# Mutating a minibinder against a PTS EIIB type-2 domain-containing protein

Target: MKILAVCGFGVGSSMVLKMSIDKVVKELGVKATVENTDLSTAKATQADVYFTSNELLPELKASVTSPVYPIKKYMDTEEVKQQLETFLAEKGV

Starting binder, 92 residues: SNLNRGSGNLSRRELIEDILDILAYLHEKYGDPDKPEENMRQFARRLRRMSRRQLLRVARELVDFYDEADGPEEAPEETRDAARDLRAVLAQ

Folding the sequences together gives this model.
Amino acid sequence: MKILAVCGFGVGSSMVLKMSIDKVVKELGVKATVENTDLSTAKATQADVYFTSNELLPELKASVTSPVYPIKKYMDTEEVKQQLETFLAEKGV
Amino acid sequence: SNLNRGSGNLSRRELIEDILDILAYLHEKYGDPDKPEENMRQFARRLRRMSRRQLLRVARELVDFYDEADGPEEAPEETRDAARDLRAVLAQ
């Protein structure tokens, strides 16, 4: 499974979001590759799921076919976990 | 280190080093403990491609995350020094 952490503003923010997703993936025992990238690259990159800010959500959703979820607080591993669990439930896993 | 007004002018290399110190600390607290070297290497490659303006923007974001982290006063001396240096540059 491939997960993209996407921030158009603040490459530093995407680095922090990647850290949080990596930790949640480990905690849930999910086998996934987690990468952080900018919006332009994300639009051209196939992934199973995208995590981004509320600000970028509409533009990214319009450009990709896989699910896109917002994260408000990038260091909040409980929020990240909740969103990843929602994705896994919708996939039927 | 020398704490005068001139000391708030970090070179591009010094900005990157301080940013990486903050990232390493945040990774220690919030990241997957099995991936620190790979993530730091990837982050370093991205930072080295950035302009000074971009690096200052990253620095502002990371200092904000550092301030929100549980127990920033318990961070290693080099992390606290990096945050202090970045704040001084950002205040100009």

The site on this PTS EIIB type-2 domain-containing protein centers on a helix bearing hydrophobic M15, V16 and M19 and charged K18, D22 and K26. The F9–G12 loop, strand residue N36 and loop residues Y74 and M75 extend it. At the start, binder L23, L26, H27 and F43 cover target M15 and M19, while a binder loop supplies salt bridges.

Nothing here is assayed; all structures and effects on binding are computed. Each variant is made from the best design so far, called the parent.

1. With K29R, F43I and E68K, binding is likely to be far poorer. No reliable pose emerges. In the parent, K29 and E68 only graze the target, whereas F43 in helix 2 covers target M15 and M19. Losing that ring may matter most, though its effect is not isolated.

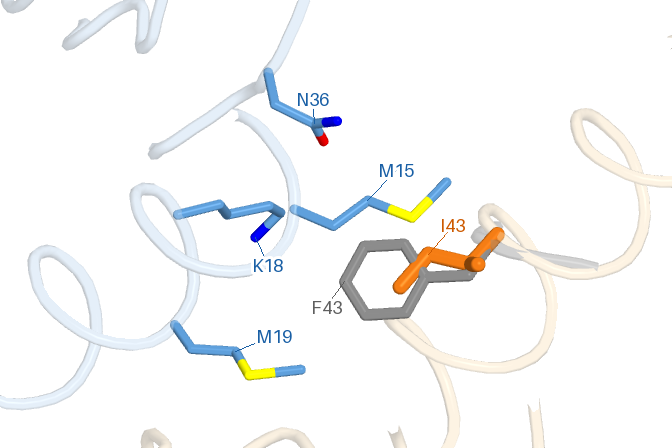
F43I overlaid on the parent's pose near target M15 and M19, with the old side chain gray, the new orange and target residues blue. Here and below, any dashes link polar atoms that lie close in one sampled model; the text follows the consensus of the predictions, so the two can differ.

2. Relative to the parent, D32E and K35N lower predicted affinity. In the binder loop, E32 keeps the salt bridge to target K26, but neutral N35 loses the one to target D22. Binder N39 also loses its hydrogen bonds, suggesting that these polar contacts depend on one another.

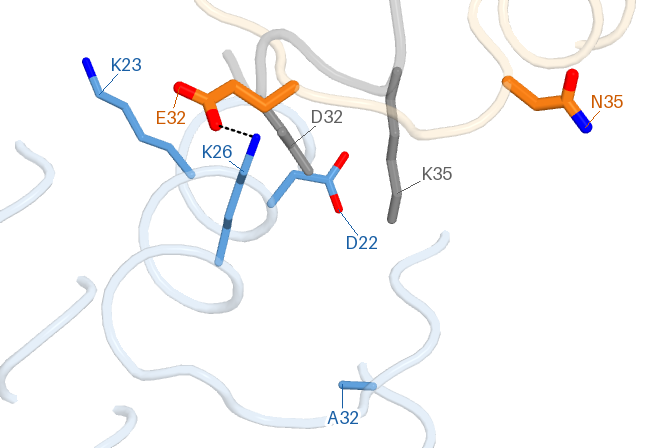
D32E and K35N beside target D22 and K26.

3. The binder with D32T, D34T and F65T is expected to bind far less avidly. Its placement is uncertain. Threonine can replace neither the two loop charges paired with target K26 nor the helix 3 ring lying against target S13, V16, Y74 and M75.

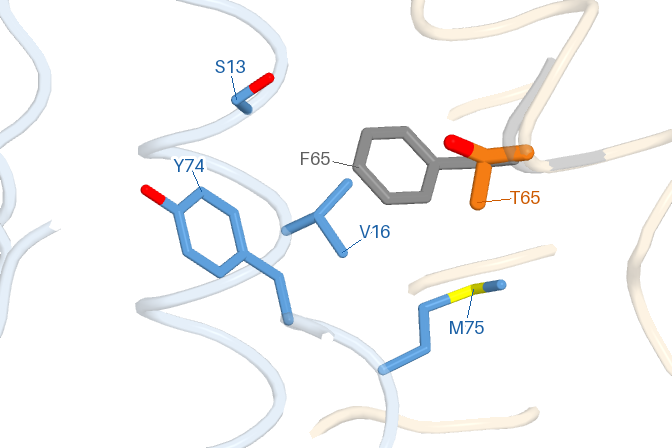
F65T overlaid on the parent's pose near target V16, Y74 and M75.

4. If G31N and R57I are made, binding is likely to be much poorer. The model finds no dependable pose. Both original residues merely brush the target, so contacts do not explain this; the binder loop may need glycine's conformational freedom.

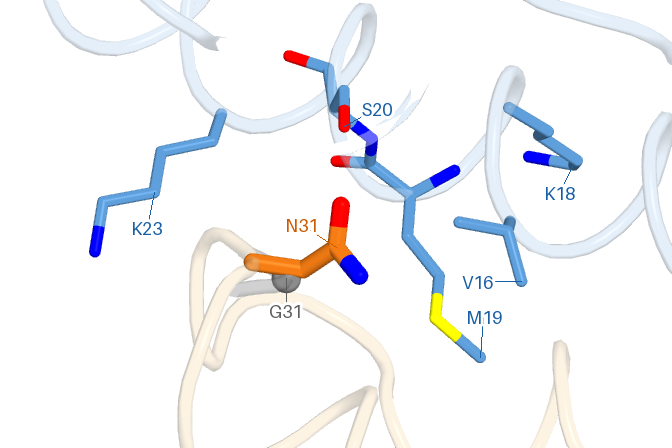
G31N overlaid on the parent's pose near target M19 and K23.

5. Against the parent, L23T, H27M and F65I sharply lower predicted affinity. No clear binding mode remains. The mutations alter both helix 1, over target M15 and M19, and helix 3, over target Y74 and M75, plausibly thinning the hydrophobic cover in two places.

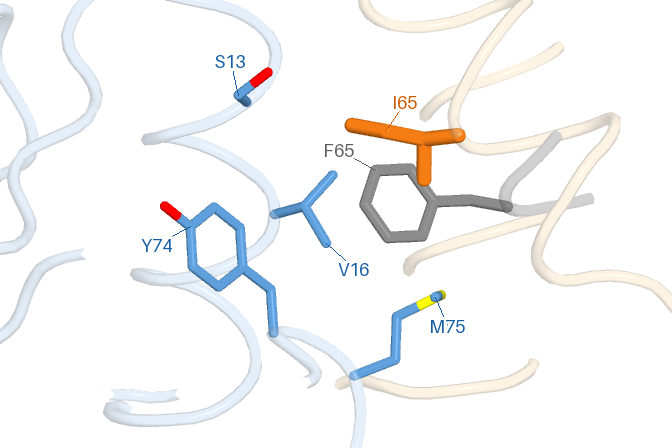
F65I beside target V16, Y74 and M75.

6. With D32G and N39R, the binder is predicted to bind much less avidly. It cannot be placed reliably. Glycine removes a carboxylate facing target K26, and a long, positive arginine may fit badly where N39 hydrogen-bonds to target K18 and D22.

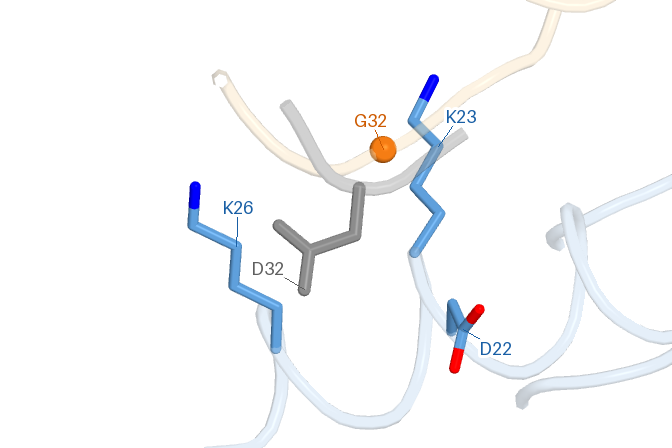
D32G beside target D22, K23 and K26.

7. If Y25F, M50L and V58A are made, binding is likely to be better. Loop residue L50 keeps methionine's nonpolar contact with target V11, A58 skims target G12, and F25 makes no lasting contact. Binder R57 gains packing against target F9, while E61 loses a hydrogen bond. These shifts reveal no single cause. This variant becomes the parent.

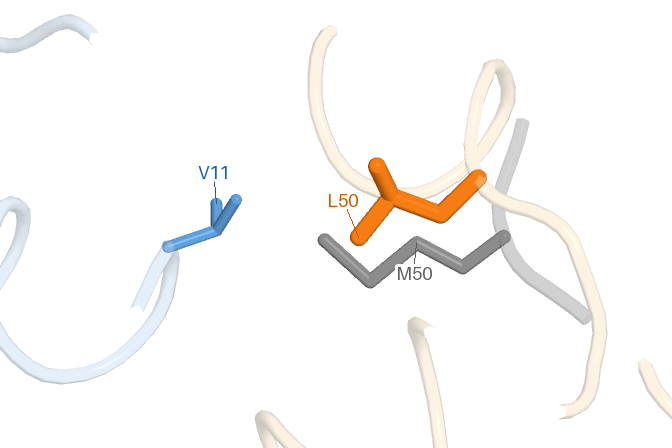
M50L beside target V11.

8. Compared with the parent, Y30S, A58S and A69L greatly lower predicted affinity. The pose is unresolved. Of the three parent residues, only Y30 packs substantially, against target M75, and serine is probably too short to replace it.

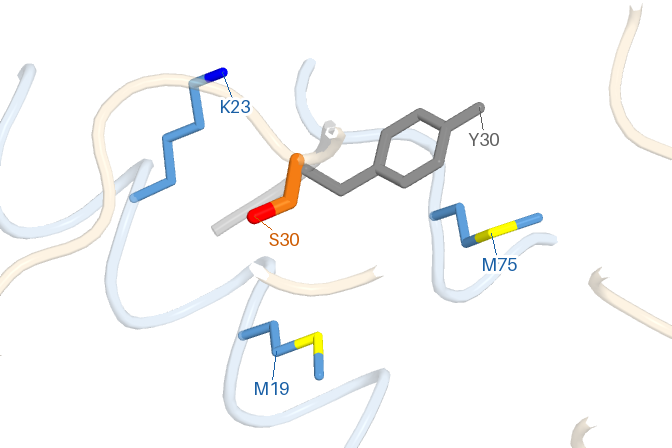
Y30S overlaid on the parent's pose near target M19 and M75.

9. The binder with L23F and A58V is expected to bind more avidly. The larger F23 in helix 1 adds target V16 to its contacts with M15 and M19, and the restored V58 in helix 3 meets target F9, V11 and G12. Fuller hydrophobic packing is a reasonable explanation, although binder F43 leaves target M19. Both mutations carry forward.

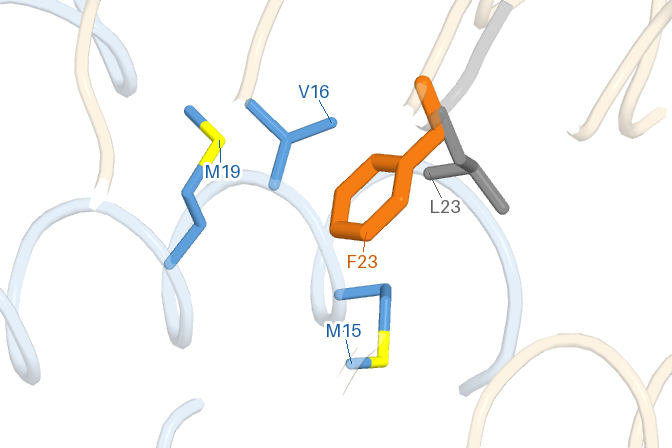
L23F beside target M15, V16 and M19.

10. With R46M, L47Y and L50F, binding is likely to be far poorer. M46 touches target V11 but cannot make arginine's hydrogen bonds to the backbone of target G10 and N36. Y47 reaches target M15, while F50 loses target F9. Binder F23 also slips off target V16, so the added bulk may disturb the wider fit.

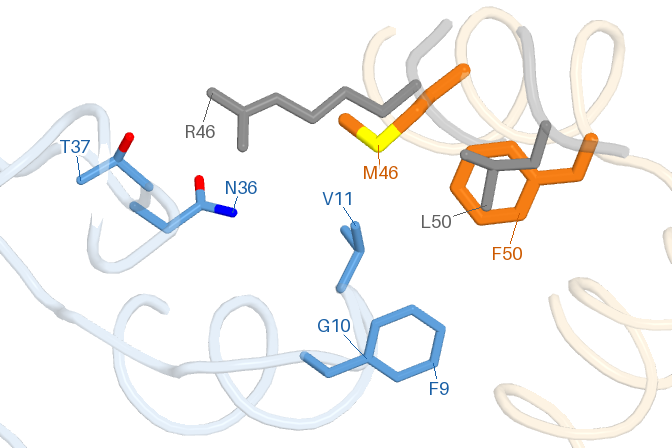
R46M and L50F beside target F9, V11 and N36.

11. With the parent as baseline, R12K, R46Q and L62M raise predicted affinity. Q46 in helix 2 rests against target V11 and hydrogen-bonds to target N36, so glutamine seems suited to this partly polar spot. K12 has no stable contact and M62 only brushes target V16, but either could contribute. All three are kept.

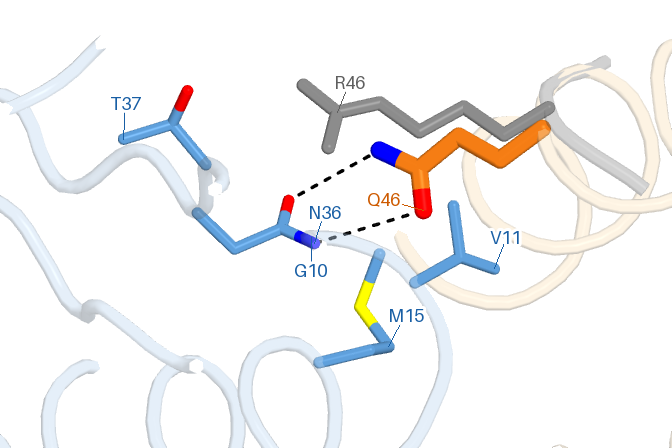
R46Q beside target V11 and N36.

12. The binder with N39W, Q42N and F43T is predicted to bind far less avidly. Helix 2 gives up several contacts: W39 loses the hydrogen bonds to target K18 and D22, the shorter N42 loses its bond to target N36, and T43 retains target M15 but not V11 or G12.

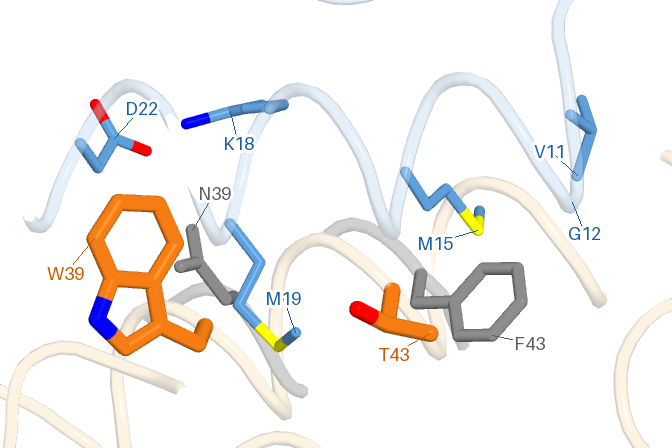
N39W and F43T beside target M15, K18 and D22.

13. If K35L, Q46R and F65H are made, binding is likely to be poorer. L35 still touches target D22 but forms no salt bridge, and R46 hydrogen-bonds to the backbone of target G10 instead of to N36. H65 keeps the ring's contacts and adds a hydrogen bond to target S13, which apparently does not compensate.

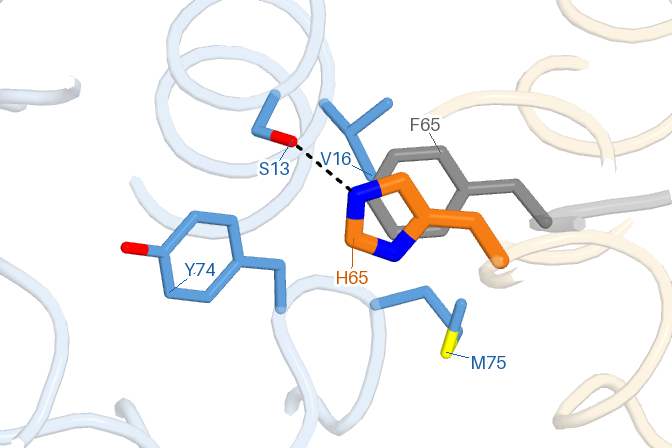
F65H beside target S13, V16, Y74 and M75.

14. Relative to the parent, Q46E, Q54E and F65L reduce computed affinity. E54 stays against target F9, but E46 loses the hydrogen bond to target N36, and L65 loses target S13 and Y74. Leucine may be too small for the surface that a ring spans.

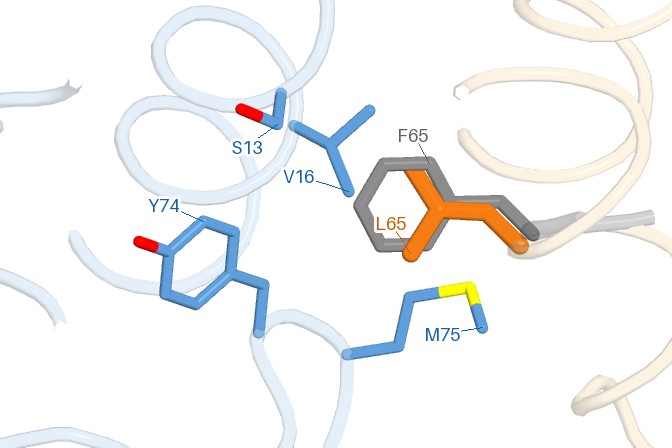
F65L beside target S13, V16, Y74 and M75.

15. The binder with Y30Q and Q46M is expected to bind about as avidly as the parent. Q30 trades ring packing for a hydrogen bond to the backbone of target M75. M46 does the reverse, giving up its bond to target N36 and gaining contact with target M15. Elsewhere, binder E61 gains hydrogen bonds while packing against target F9 disappears. These changes may cancel, and the parent stays.

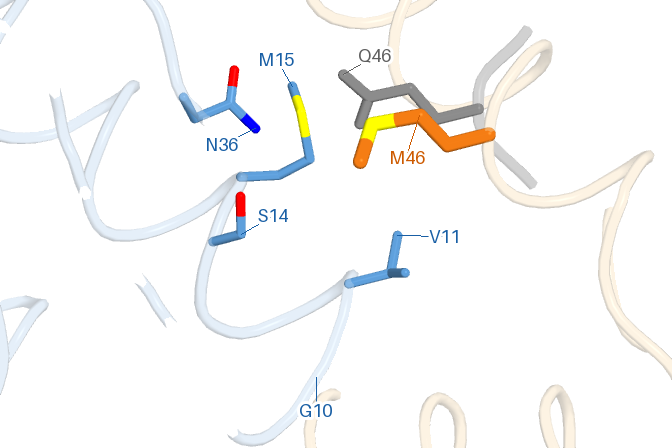
Q46M beside target V11, M15 and N36.

16. With H27Y, Q42R and L50R, binding is likely to be poorer. All three positions keep their contacts, and R42 also reaches target K18, but binder K35 loses its salt bridge to target D22. Placing arginine beside a target lysine may unsettle this charged patch.

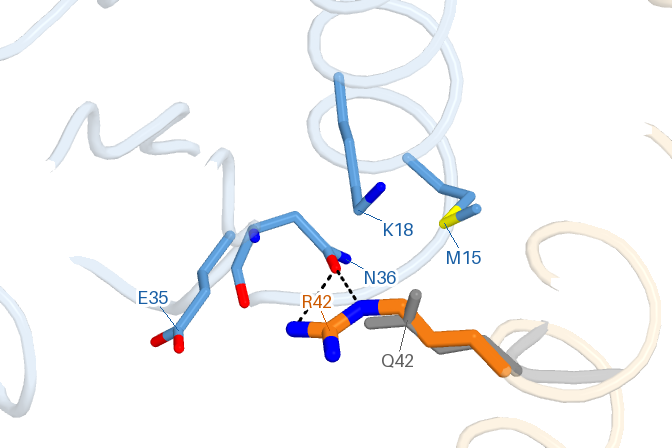
Q42R beside target M15, K18 and N36.

17. Against the parent, F43M, L47Y and L50Y lower predicted affinity. Both tyrosines hydrogen-bond to the backbone of target V11, yet M43 loses target V11 and G12, and Y50 loses leucine's packing. Polar links to target D22 and N36 also break, so the new bonds seem to cost more than they return.

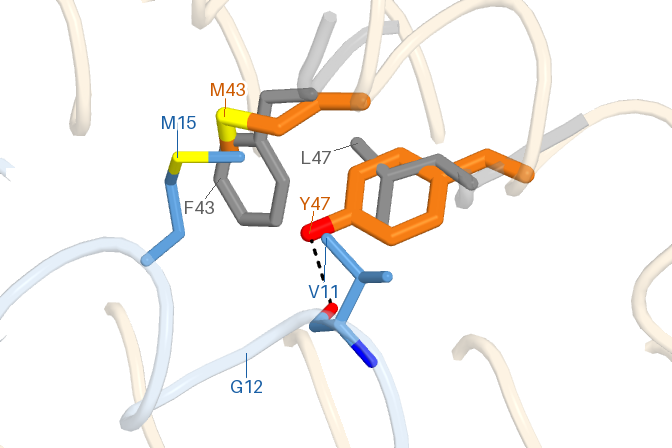
F43M and L47Y beside target V11, G12 and M15.

The best design is variant 11, which carries R12K, L23F, Y25F, R46Q, M50L and L62M. It has a confidently modelled interface and is predicted to bind far better than the start.

Final binder: SNLNRGSGNLSKRELIEDILDIFAFLHEKYGDPDKPEENMRQFARQLRRLSRRQLLRVAREMVDFYDEADGPEEAPEETRDAARDLRAVLAQ

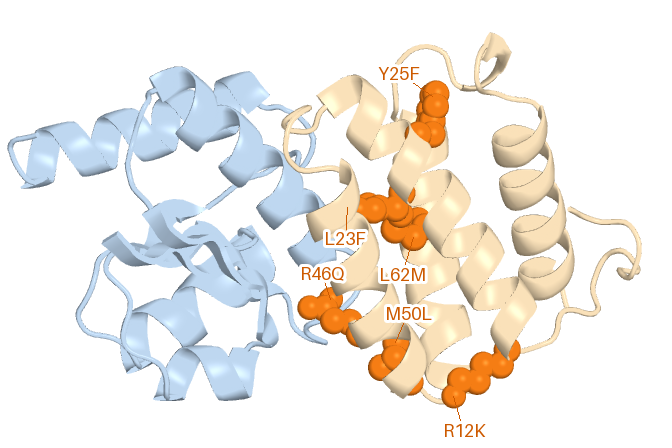
The final complex, with the target pale blue, the binder pale orange and side chains that differ from the start as orange spheres.

The predictions favor broad hydrophobic cover bordered by polar contacts, although no mutation is tested alone. Aromatic binder residues carry the center: F23 over target M15, V16 and M19, F43 over target V11, G12 and M15, and F65 over target S13, V16, Y74 and M75. Aliphatic L50 and V58 suit target F9 and V11.

At the border, the favored binder pairs acidic D32 and D34 with target K26, basic K35 with target D22, and the small amide N39 with target K18 and D22. Q42 and Q46 reach target N36, though methionine at 46 is tolerated alongside Y30Q. The predictions argue against replacing F43 or F65, removing the loop's charges, or putting aromatic residues at both 47 and 50, since every variant that does so fares worse than its parent.